Designing a helical binder for a bacterial proline--tRNA ligase

The site on this proline--tRNA ligase posed a mixed chemical problem. Leucine, methionine and aromatic side chains offered surface to bury, but they lay among arginines, glutamates and exposed backbone groups, which are costly to strip of water without supplying a partner. The starting binder was a 92-residue miniprotein that met this surface with three helices. All structures and binding outcomes described here were predicted by computation, and none was measured.

Target sequence: MQVVVVPVRAEREPAVLERARRLLVELGGRFRVKLDDREEYTPGWKFNEWEMRGVPVRVELGPRDLQEGRAVVVARDAEGQRRSVPLESLADAVASELEAIQARMLDRARAFLEAHTAPARDYADAVERIRQRQGFVGVRWCGDQSCEDRLREDSGGSPRVIPGEPVEGPCLVCGRAARAIVYFARAY

Starting binder sequence: SKKERELRELIFILEVQLYQLAFKRKNPEEPMEMLKEVISDIKNLLEIAKKESKEILEEMKKMVTREARRFEKKGFDFVAEKLEDALEEADQ

The predicted pose of the binder on its target:
């Protein structure tokens, strides 16, 4: 589910719900979309439910929005920032926001990894941290299977390699030039 | 491709975040907030992978399934249940 459409204050303005139903069809050609037209729940309750389900984009439509030919786009990760956009450009705005959400997710994830997987200082440090289940441990690696196997045997850990991450310095196992960081962790 | 590489990077980092939940849960409020964000990111990434690559979708499903089983074995049934819910939603 990429987008949820939530009509707001539609009980006195049937045109709001009718337009929201059309948005469901219009957006459904490009996105995985649902309409939440349940009258028994407040808008705030619906917003929280869809956020808990991990829906990245919410589209709100109220009487004023309809009158002005606009809708409100809210990204789950934009800390409540709300953008009013013309209905005629809504699909493009939603597409742009979905792409931006993915980029922000990647940026946050990279920052998290840097903060929580400090590279091992030397081979002994790597083995000890992996054995102690201190989390994933970044290890400079030359790309040679024999170096990976040695660390696996000595530490009991299992490796992960992330393609394309920049690395400088020597392989922690053999001293040859490293070409990747391999992340090791022992199973829990 | 660049898109596929970035998706695989995200899958790995989600695995690291789940590892943190399994071992470094000392503050009751912190684990719940972190869990909410990780589950949201898992659900978002499953939907992206479903559209972009069958291979990456299967890689991610295998990671989430494995982690759900590991949390269940450690007695963290609530976490395992949320991961399984994300998998079921992705099949819809």
């Amino acid at each position: 589910m990429q987008v949820v459409v939530v009509p707001v204050r539609a009980e006195r303005e049937p045109a709001v719900l009718e337009r929201a139903r059309r948005l469901l069809v219009e957006l459904g050609g490009r996105f995985r979309v649902k309409l939440d037209d349940r009258e028994e729940y407040t808008p705030g309750w619906k917003f929280n439910e869809w956020e808990m389900r991990g829906v990245p984009v919410r589209v709100e439509l109220g009487p004023r929005d309809l009158q002005e030919g606009r809708a409100v786009v809210v990204a789950r990760d934009a800390e409540g920032q709300r953008r009013s956009v013309p209905l005629e450009s809504l699909a493009d705005a939603v597409a742009s926001e979905l792409e931006a959400i993915q980029a922000r997710m990647l940026d946050r994830a990279r920052a998290f990894l840097e903060a929580h997987t400090a590279p091992a200082r030397d081979y002994a440090d790597a083995v000890e941290r992996i054995r102690q289940r201190q989390g994933f441990v970044g290890v400079r690696w030359c790309g040679d299977q024999s170096c990976e196997d040695r660390l696996r045997e000595d530490s009991g850990g299992s490796p992960r390699v992330i393609p394309g991450e920049p690395v400088e310095g020597p392989c922690l196992v053999c001293g040859r030039a490293a070409r990747a960081i391999v992340y090791f962790a022992r199973a829990y | 491709s660049k898109k596929e590489r970035e998706l695989r990077e995200l899958i790995f980092i989600l695995e690291v975040q789940l590892y943190q939940l399994a071992f470094k849960r000392k503050n009751p409020e912190e684990p719940m907030e972190m869990l909410k964000e990780v589950i949201s990111d898992i659900k978002n990434l499953l939907e992206i992978a479903k559209k972009e690559s069958k291979e990456i979708l299967e890689e991610m499903k295998k990671m989430v399934t494995r982690e759900a089983r590991r949390f269940e074995k450690k007695g963290f049934d609530f976490v395992a249940e949320k991961l399984e819910d994300a998998l079921e939603e992705a099949d819809q």

The binder's first helix ran from the target's Glu99 past Leu106 and Phe136 to Tyr188. Its second helix faced target Arg76 and the region around Gly54, while the third reached Tyr188. Each mutant was made from, and compared with, the best design up to that point, called the parent sequence.

Glu47Ile + Lys74Arg was expected to be a stronger binder than the starting design. In the second helix, Glu47 had formed a salt bridge with target Arg32 and a hydrogen bond to the backbone of Met1. Isoleucine gave these up and settled against the target's Gln2, Gly54 and Pro56, suggesting that nonpolar packing suited this spot. Arg74, in the third helix, rested on target Tyr188 as lysine had. Neither mutation could be credited alone, and both passed into the parent sequence.

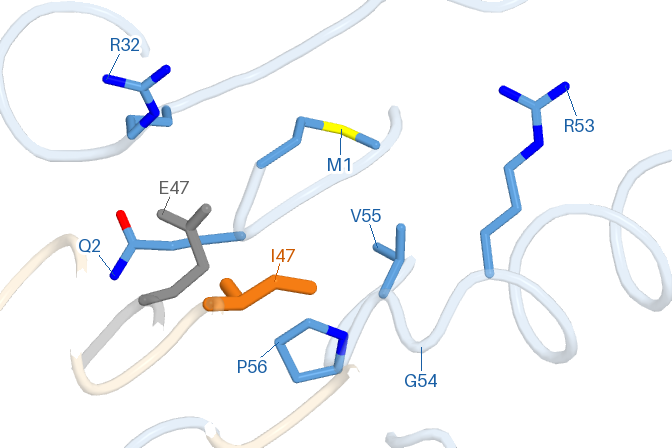
Glu47Ile near target Met1, Gln2, Arg32, Gly54 and Pro56, with the old side chain in gray, the new one in orange and target residues in blue. These views use one predicted model apiece and draw its polar contacts as dashes; only those that persist from model to model count as bonds in the text.

Tyr19Ile + Lys51Gly gave what was expected to be a much weaker binder. Tyr19, in the first helix, had lain against target Gly135, Phe136 and Ala185 and hydrogen-bonded to the backbone of Arg186. Isoleucine touched Phe136 and Tyr188 but could not supply that bond. In the second helix, glycine surrendered Lys51's contact with target Gln2 and its hydrogen bond to the Arg30 backbone. Either loss could have mattered.

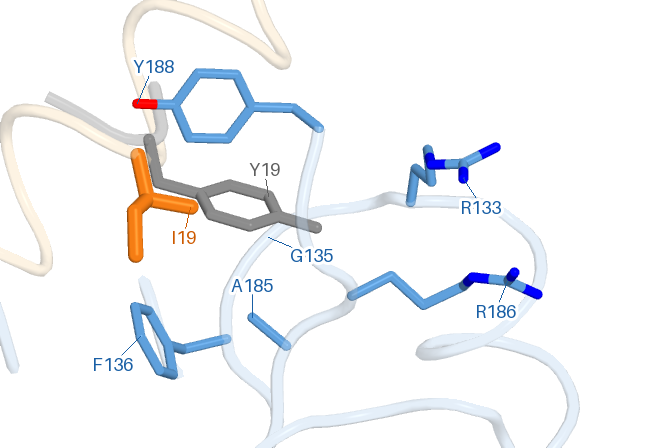
Tyr19Ile beside target Gly135, Phe136, Ala185, Arg186 and Tyr188.

With Glu67Lys, the expectation was a far weaker binder. Both side chains only grazed target Tyr188 from the third helix, so local contacts did not explain the result. Elsewhere, binder Met34, Asn44 and Ile47 lost their packing on target Phe112, Arg76 and Pro56, respectively. The charge reversal may have disturbed how the helices sat together.

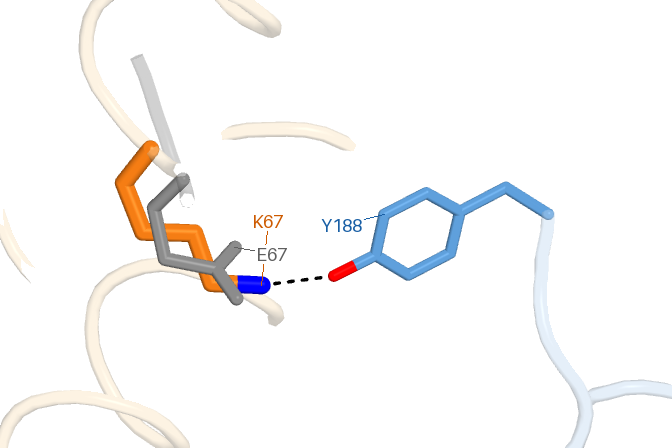
Glu67Lys next to target Tyr188.

Phe12Tyr was expected to be a much weaker binder. Phe12, in the first helix, had nestled among the target's Leu113, Phe136, Arg160, Ile162 and Tyr183, and the mutant could not be docked with confidence. Since tyrosine adds only a hydroxyl, this largely nonpolar pocket probably lacked either the room or a hydrogen-bonding partner for it.

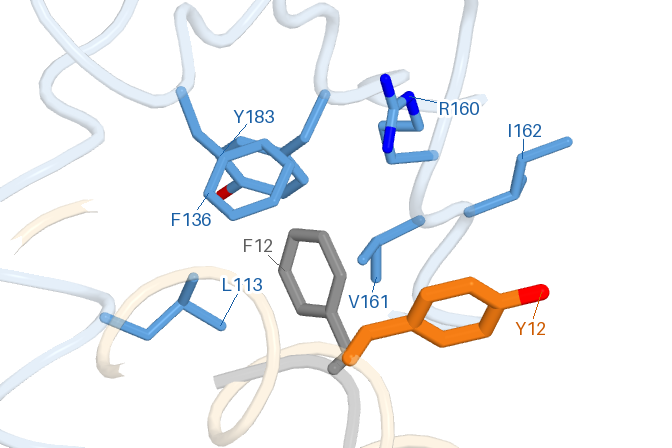
Phe12Tyr among target Leu113, Phe136, Arg160, Ile162 and Tyr183.

A far weaker binder was also expected from Ala22Asp. Neither residue made a lasting target contact from this first-helix position, leaving the cause uncertain. Neighbouring binder Phe23 did lose its contact with target Arg133, and aspartate, a poorer helix former than alanine, may have unsettled that end of the helix.

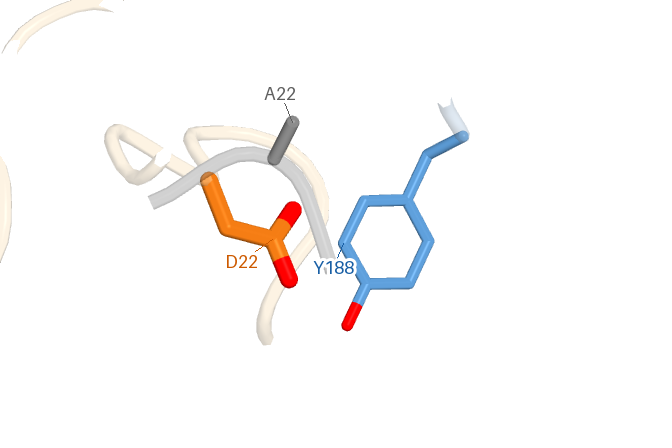
Ala22Asp near target Tyr188.

Glu9Asp was expected to be a much weaker binder than the parent sequence. From the first helix, Glu9 had rested on target Leu106 and Arg110 and formed a salt bridge with the arginine. Aspartate kept the charge on a side chain one methylene shorter, yet no reliable complex emerged. Negative charge alone appeared insufficient without the reach of glutamate.

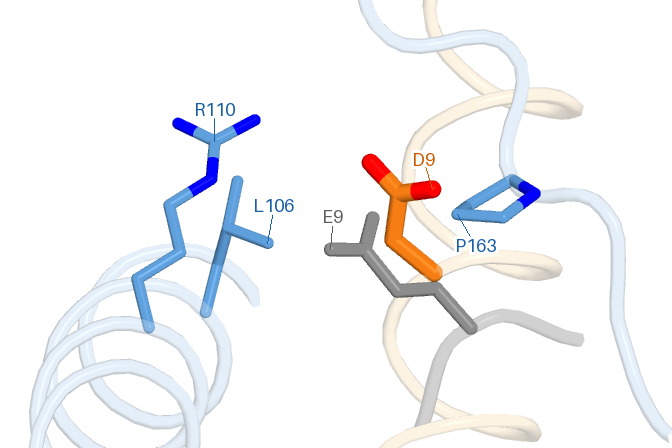
Glu9Asp beside target Leu106, Arg110 and Pro163.

For Arg5Lys + Lys43Gly, the prediction was a far weaker binder. Arg5, in the first helix, had leaned on target Pro163, while Lys43, in the second, had touched Arg53 and hydrogen-bonded to the Met52 backbone. The mutant's placement was too uncertain to read new contacts. Glycine removes a side chain and tends to loosen a helix, making it a plausible cause, though its effect was not isolated.

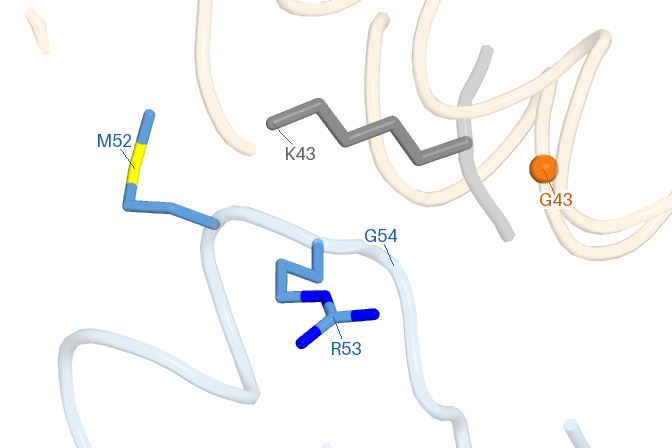
Lys43Gly beside target Met52, Arg53 and Gly54.

Glu9Ala + Ile48Met was likewise expected to be a much weaker binder. Alanine could not form the salt bridge to target Arg110, and flexible methionine replaced a branched second-helix residue that had touched target Gln102. Without a dependable model of the complex, the two effects could not be separated.

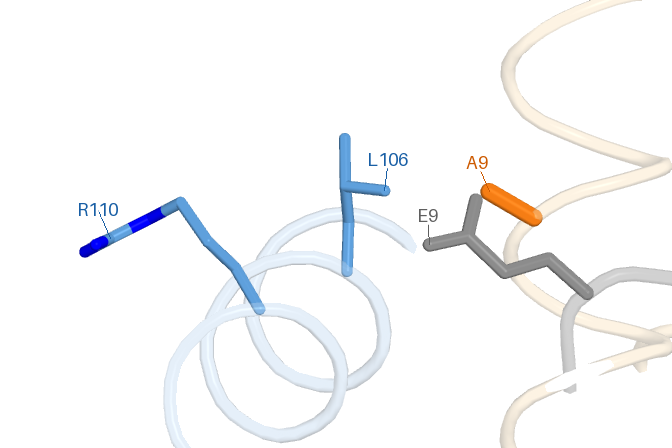
Glu9Ala facing target Leu106 and Arg110.

Glu9Arg yielded a design expected to be a far weaker binder. It put a positive charge where glutamate had paired with target Arg110, and no convincing bound arrangement was found. Arginine had ample length, so the lost attraction and added repulsion were the likelier problems.

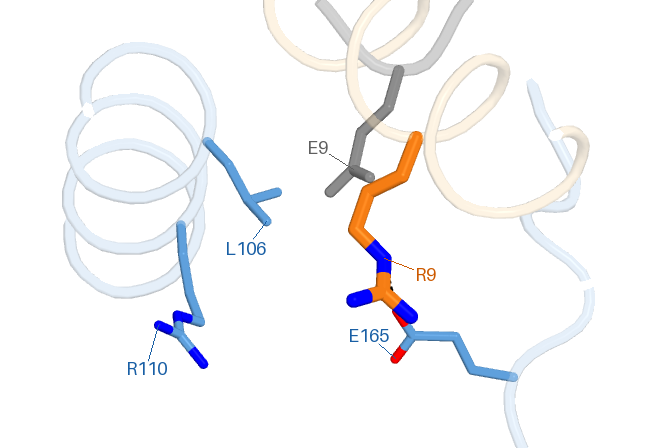
Glu9Arg near target Leu106, Arg110 and Glu165.

Tyr19Ser, too, was expected to be a much weaker binder, and its position on the target could not be settled. Serine retained a hydroxyl but lacked the ring that had covered target Gly135, Phe136 and Ala185 and given the reach to bond with Arg186. Together with the isoleucine mutant, this suggested a need for a large side chain with a polar tip.

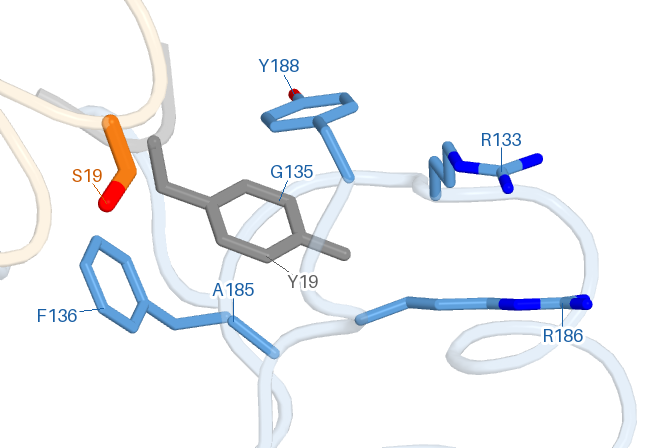
Tyr19Ser beside target Gly135, Phe136, Ala185 and Arg186.

The Gln17Asn mutant was expected to be a weaker binder. The shorter amide kept this first-helix position against target Phe112 and added a hydrogen bond to the Ala109 backbone. However, binder Phe12 lost contact with target Phe136, and binder Ile47 with Pro56. The new bond apparently did not repay the altered packing.

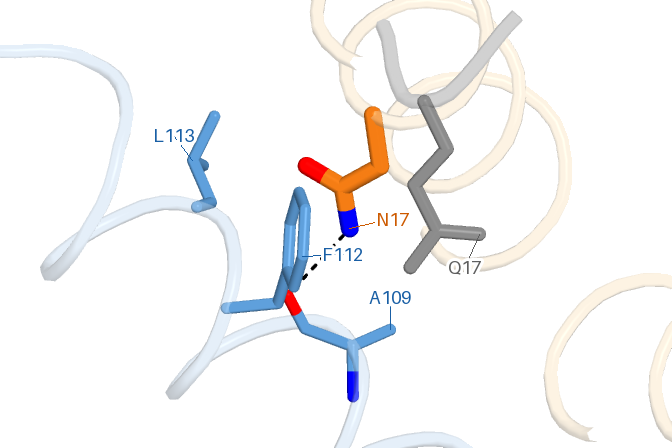
Gln17Asn beside target Ala109, Phe112 and Leu113.

Leu7Met + Glu9Lys was predicted to be a far weaker binder. Leu7, in the first helix, had only brushed target Gln102, whereas lysine replaced the partner of target Arg110 with a like charge. No trustworthy complex was obtained. The resemblance to Glu9Arg pointed to the lysine, without clearing the methionine.

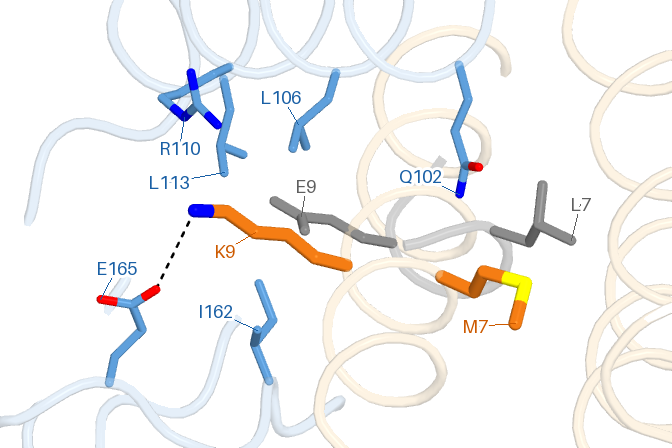
Leu7Met + Glu9Lys near target Gln102, Leu106, Arg110 and Glu165.

From Leu7Gln + Lys43Gln, a weaker binder was expected. Gln7 made no persistent target contact, while Gln43 kept the hydrogen bond to the target's Met52 backbone and packed on Gly54 instead of Arg53. The binder shifted on the target: its Glu9 left Arg110 for a hydrogen bond with Gln102, and its Lys3 lost a salt bridge to Glu99. That displacement probably contributed, though either mutation could have caused it.

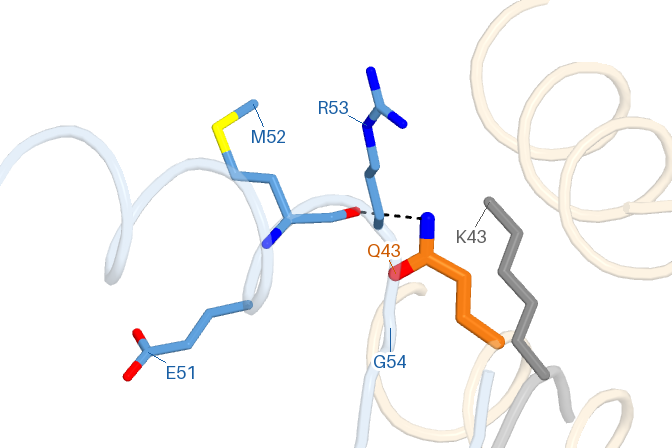
Lys43Gln beside target Glu51, Met52, Arg53 and Gly54.

Glu6Lys was expected to be a much weaker binder. Glu6, in the first helix, had packed on target Leu106 without forming a salt bridge, and the mutant had no well-defined bound position. One possibility was that a positive charge was unwelcome so near target Arg110.

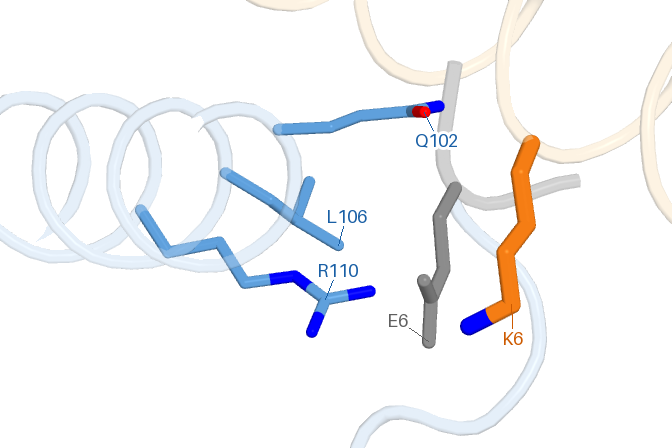
Glu6Lys near target Gln102, Leu106 and Arg110.

Asn44Thr was expected to be a stronger binder. In the second helix, asparagine had simply packed against target Arg76 and Met105. Threonine kept the Met105 contact and hydrogen-bonded to both Arg76 and the Gly54 backbone, while binder Lys3 and Leu7 gained packing on target Gln102. A compact side chain bearing a hydroxyl and a methyl seemed well matched to this partly polar spot. The mutation joined Ile47 and Arg74 in the parent sequence.

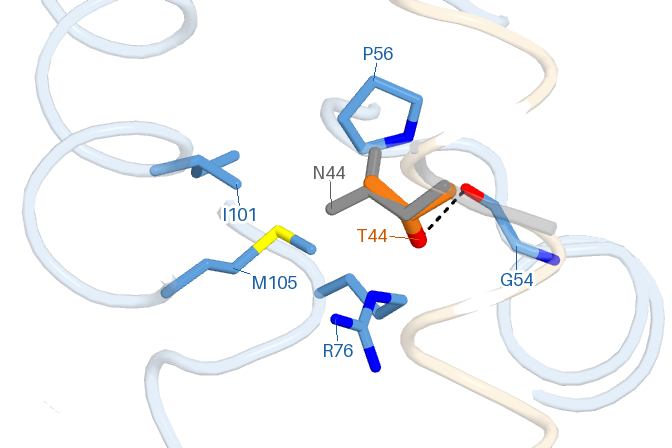
Asn44Thr among target Gly54, Pro56, Arg76, Ile101 and Met105.

Glu6Arg + Glu15Asp came out as a design expected to be a far weaker binder. Arg6 left target Leu106 to pack on Gln102 and pair with Glu99, while binder Lys3 lost its own bridge to that glutamate. Farther along the first helix, Asp15 preserved the salt bridge to target Arg160 but not the packing on Phe136. One ion pair had thus replaced another while both mutated positions lost their hydrophobic partners, a plausible reason for the decline.

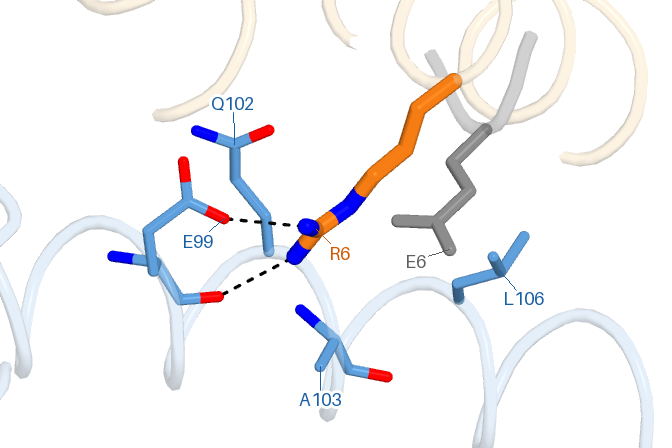
Glu6Arg near target Glu99, Gln102, Ala103 and Leu106.

With Glu9Asn, a much weaker binder was expected. The short, neutral amide made only glancing contact with target Leu106, Arg110, Ile162 and Pro163, and the salt bridge was gone. Every replacement tried here fitted the inference that the position needed both glutamate's length and its charge.

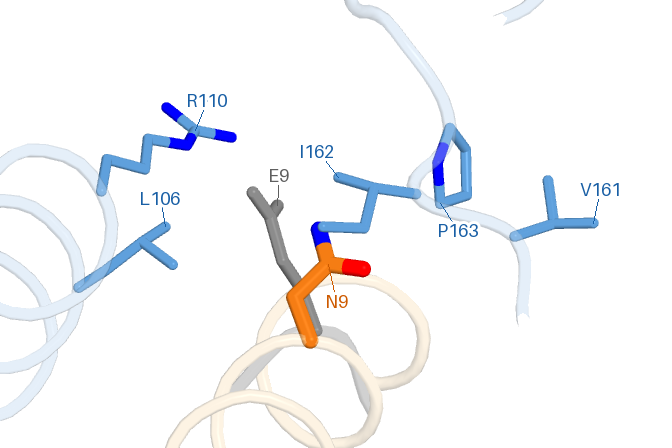
Glu9Asn near target Leu106, Arg110, Ile162 and Pro163.

Ile47Glu + Glu52Lys was expected to be a weaker binder than the parent sequence. Glu47 recovered its salt bridge to target Arg32 and its bond to the Met1 backbone, but abandoned Gln2, Gly54 and Pro56. Lys52, at a second-helix position previously without a stable contact, paired with target Glu99, while binder Lys3 and Leu7 lost their packing on Gln102. The result was consistent with a preference for isoleucine at 47, although the accompanying lysine prevented a clean test.

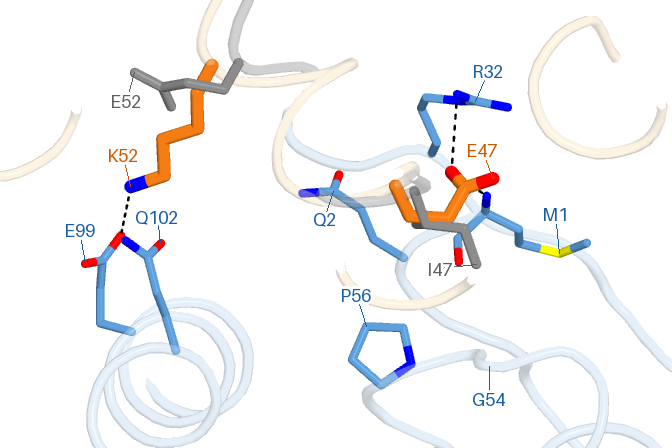
Ile47Glu + Glu52Lys near target Met1, Gln2, Arg32, Gly54, Pro56 and Glu99.

The best design overall carried Asn44Thr + Glu47Ile + Lys74Arg. It had a confidently modelled interface and was expected to be a much stronger binder than the starting design.

Final binder sequence: SKKERELRELIFILEVQLYQLAFKRKNPEEPMEMLKEVISDIKTLLIIAKKESKEILEEMKKMVTREARRFEKRGFDFVAEKLEDALEEADQ

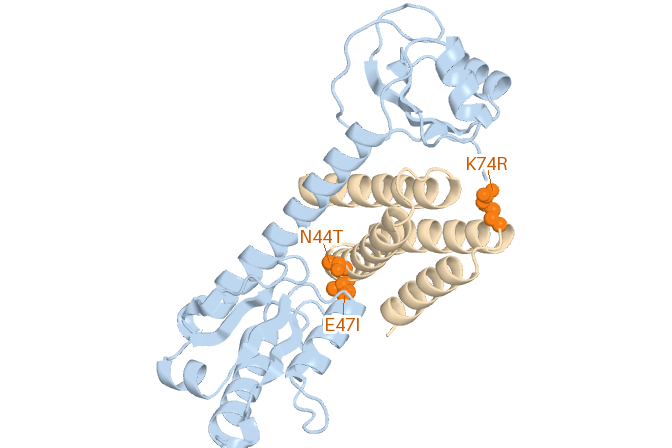
The final complex, with the target in pale blue, the binder in pale orange and side chains that differ from the start as orange spheres.

The predictions favored keeping the core of the first helix: glutamate at binder position 9 to reach target Arg110, phenylalanine at 12 in the pocket around Leu113 and Phe136, and tyrosine at 19 to span Gly135 and Ala185 and bond with the Arg186 backbone. Around these, they favored Glu6 on target Leu106, Gln17 on Phe112 and, less certainly, Glu15 between Phe136 and Arg160. On the second helix, they favored a small hydroxyl-bearing threonine at 44 between target Gly54 and Arg76 and, on evidence from paired mutations, nonpolar isoleucine at 47 against Pro56 and lysine at 43. The contribution of binder Arg74 remained unresolved.

The predictions argued against positive charge at binder positions 6, 9 and 67, aspartate at 22, a hydroxyl on the ring at 12, and shorter side chains at 9, 17 and 19. They also gave little support to adding salt bridges or hydrogen bonds at the expense of existing packing.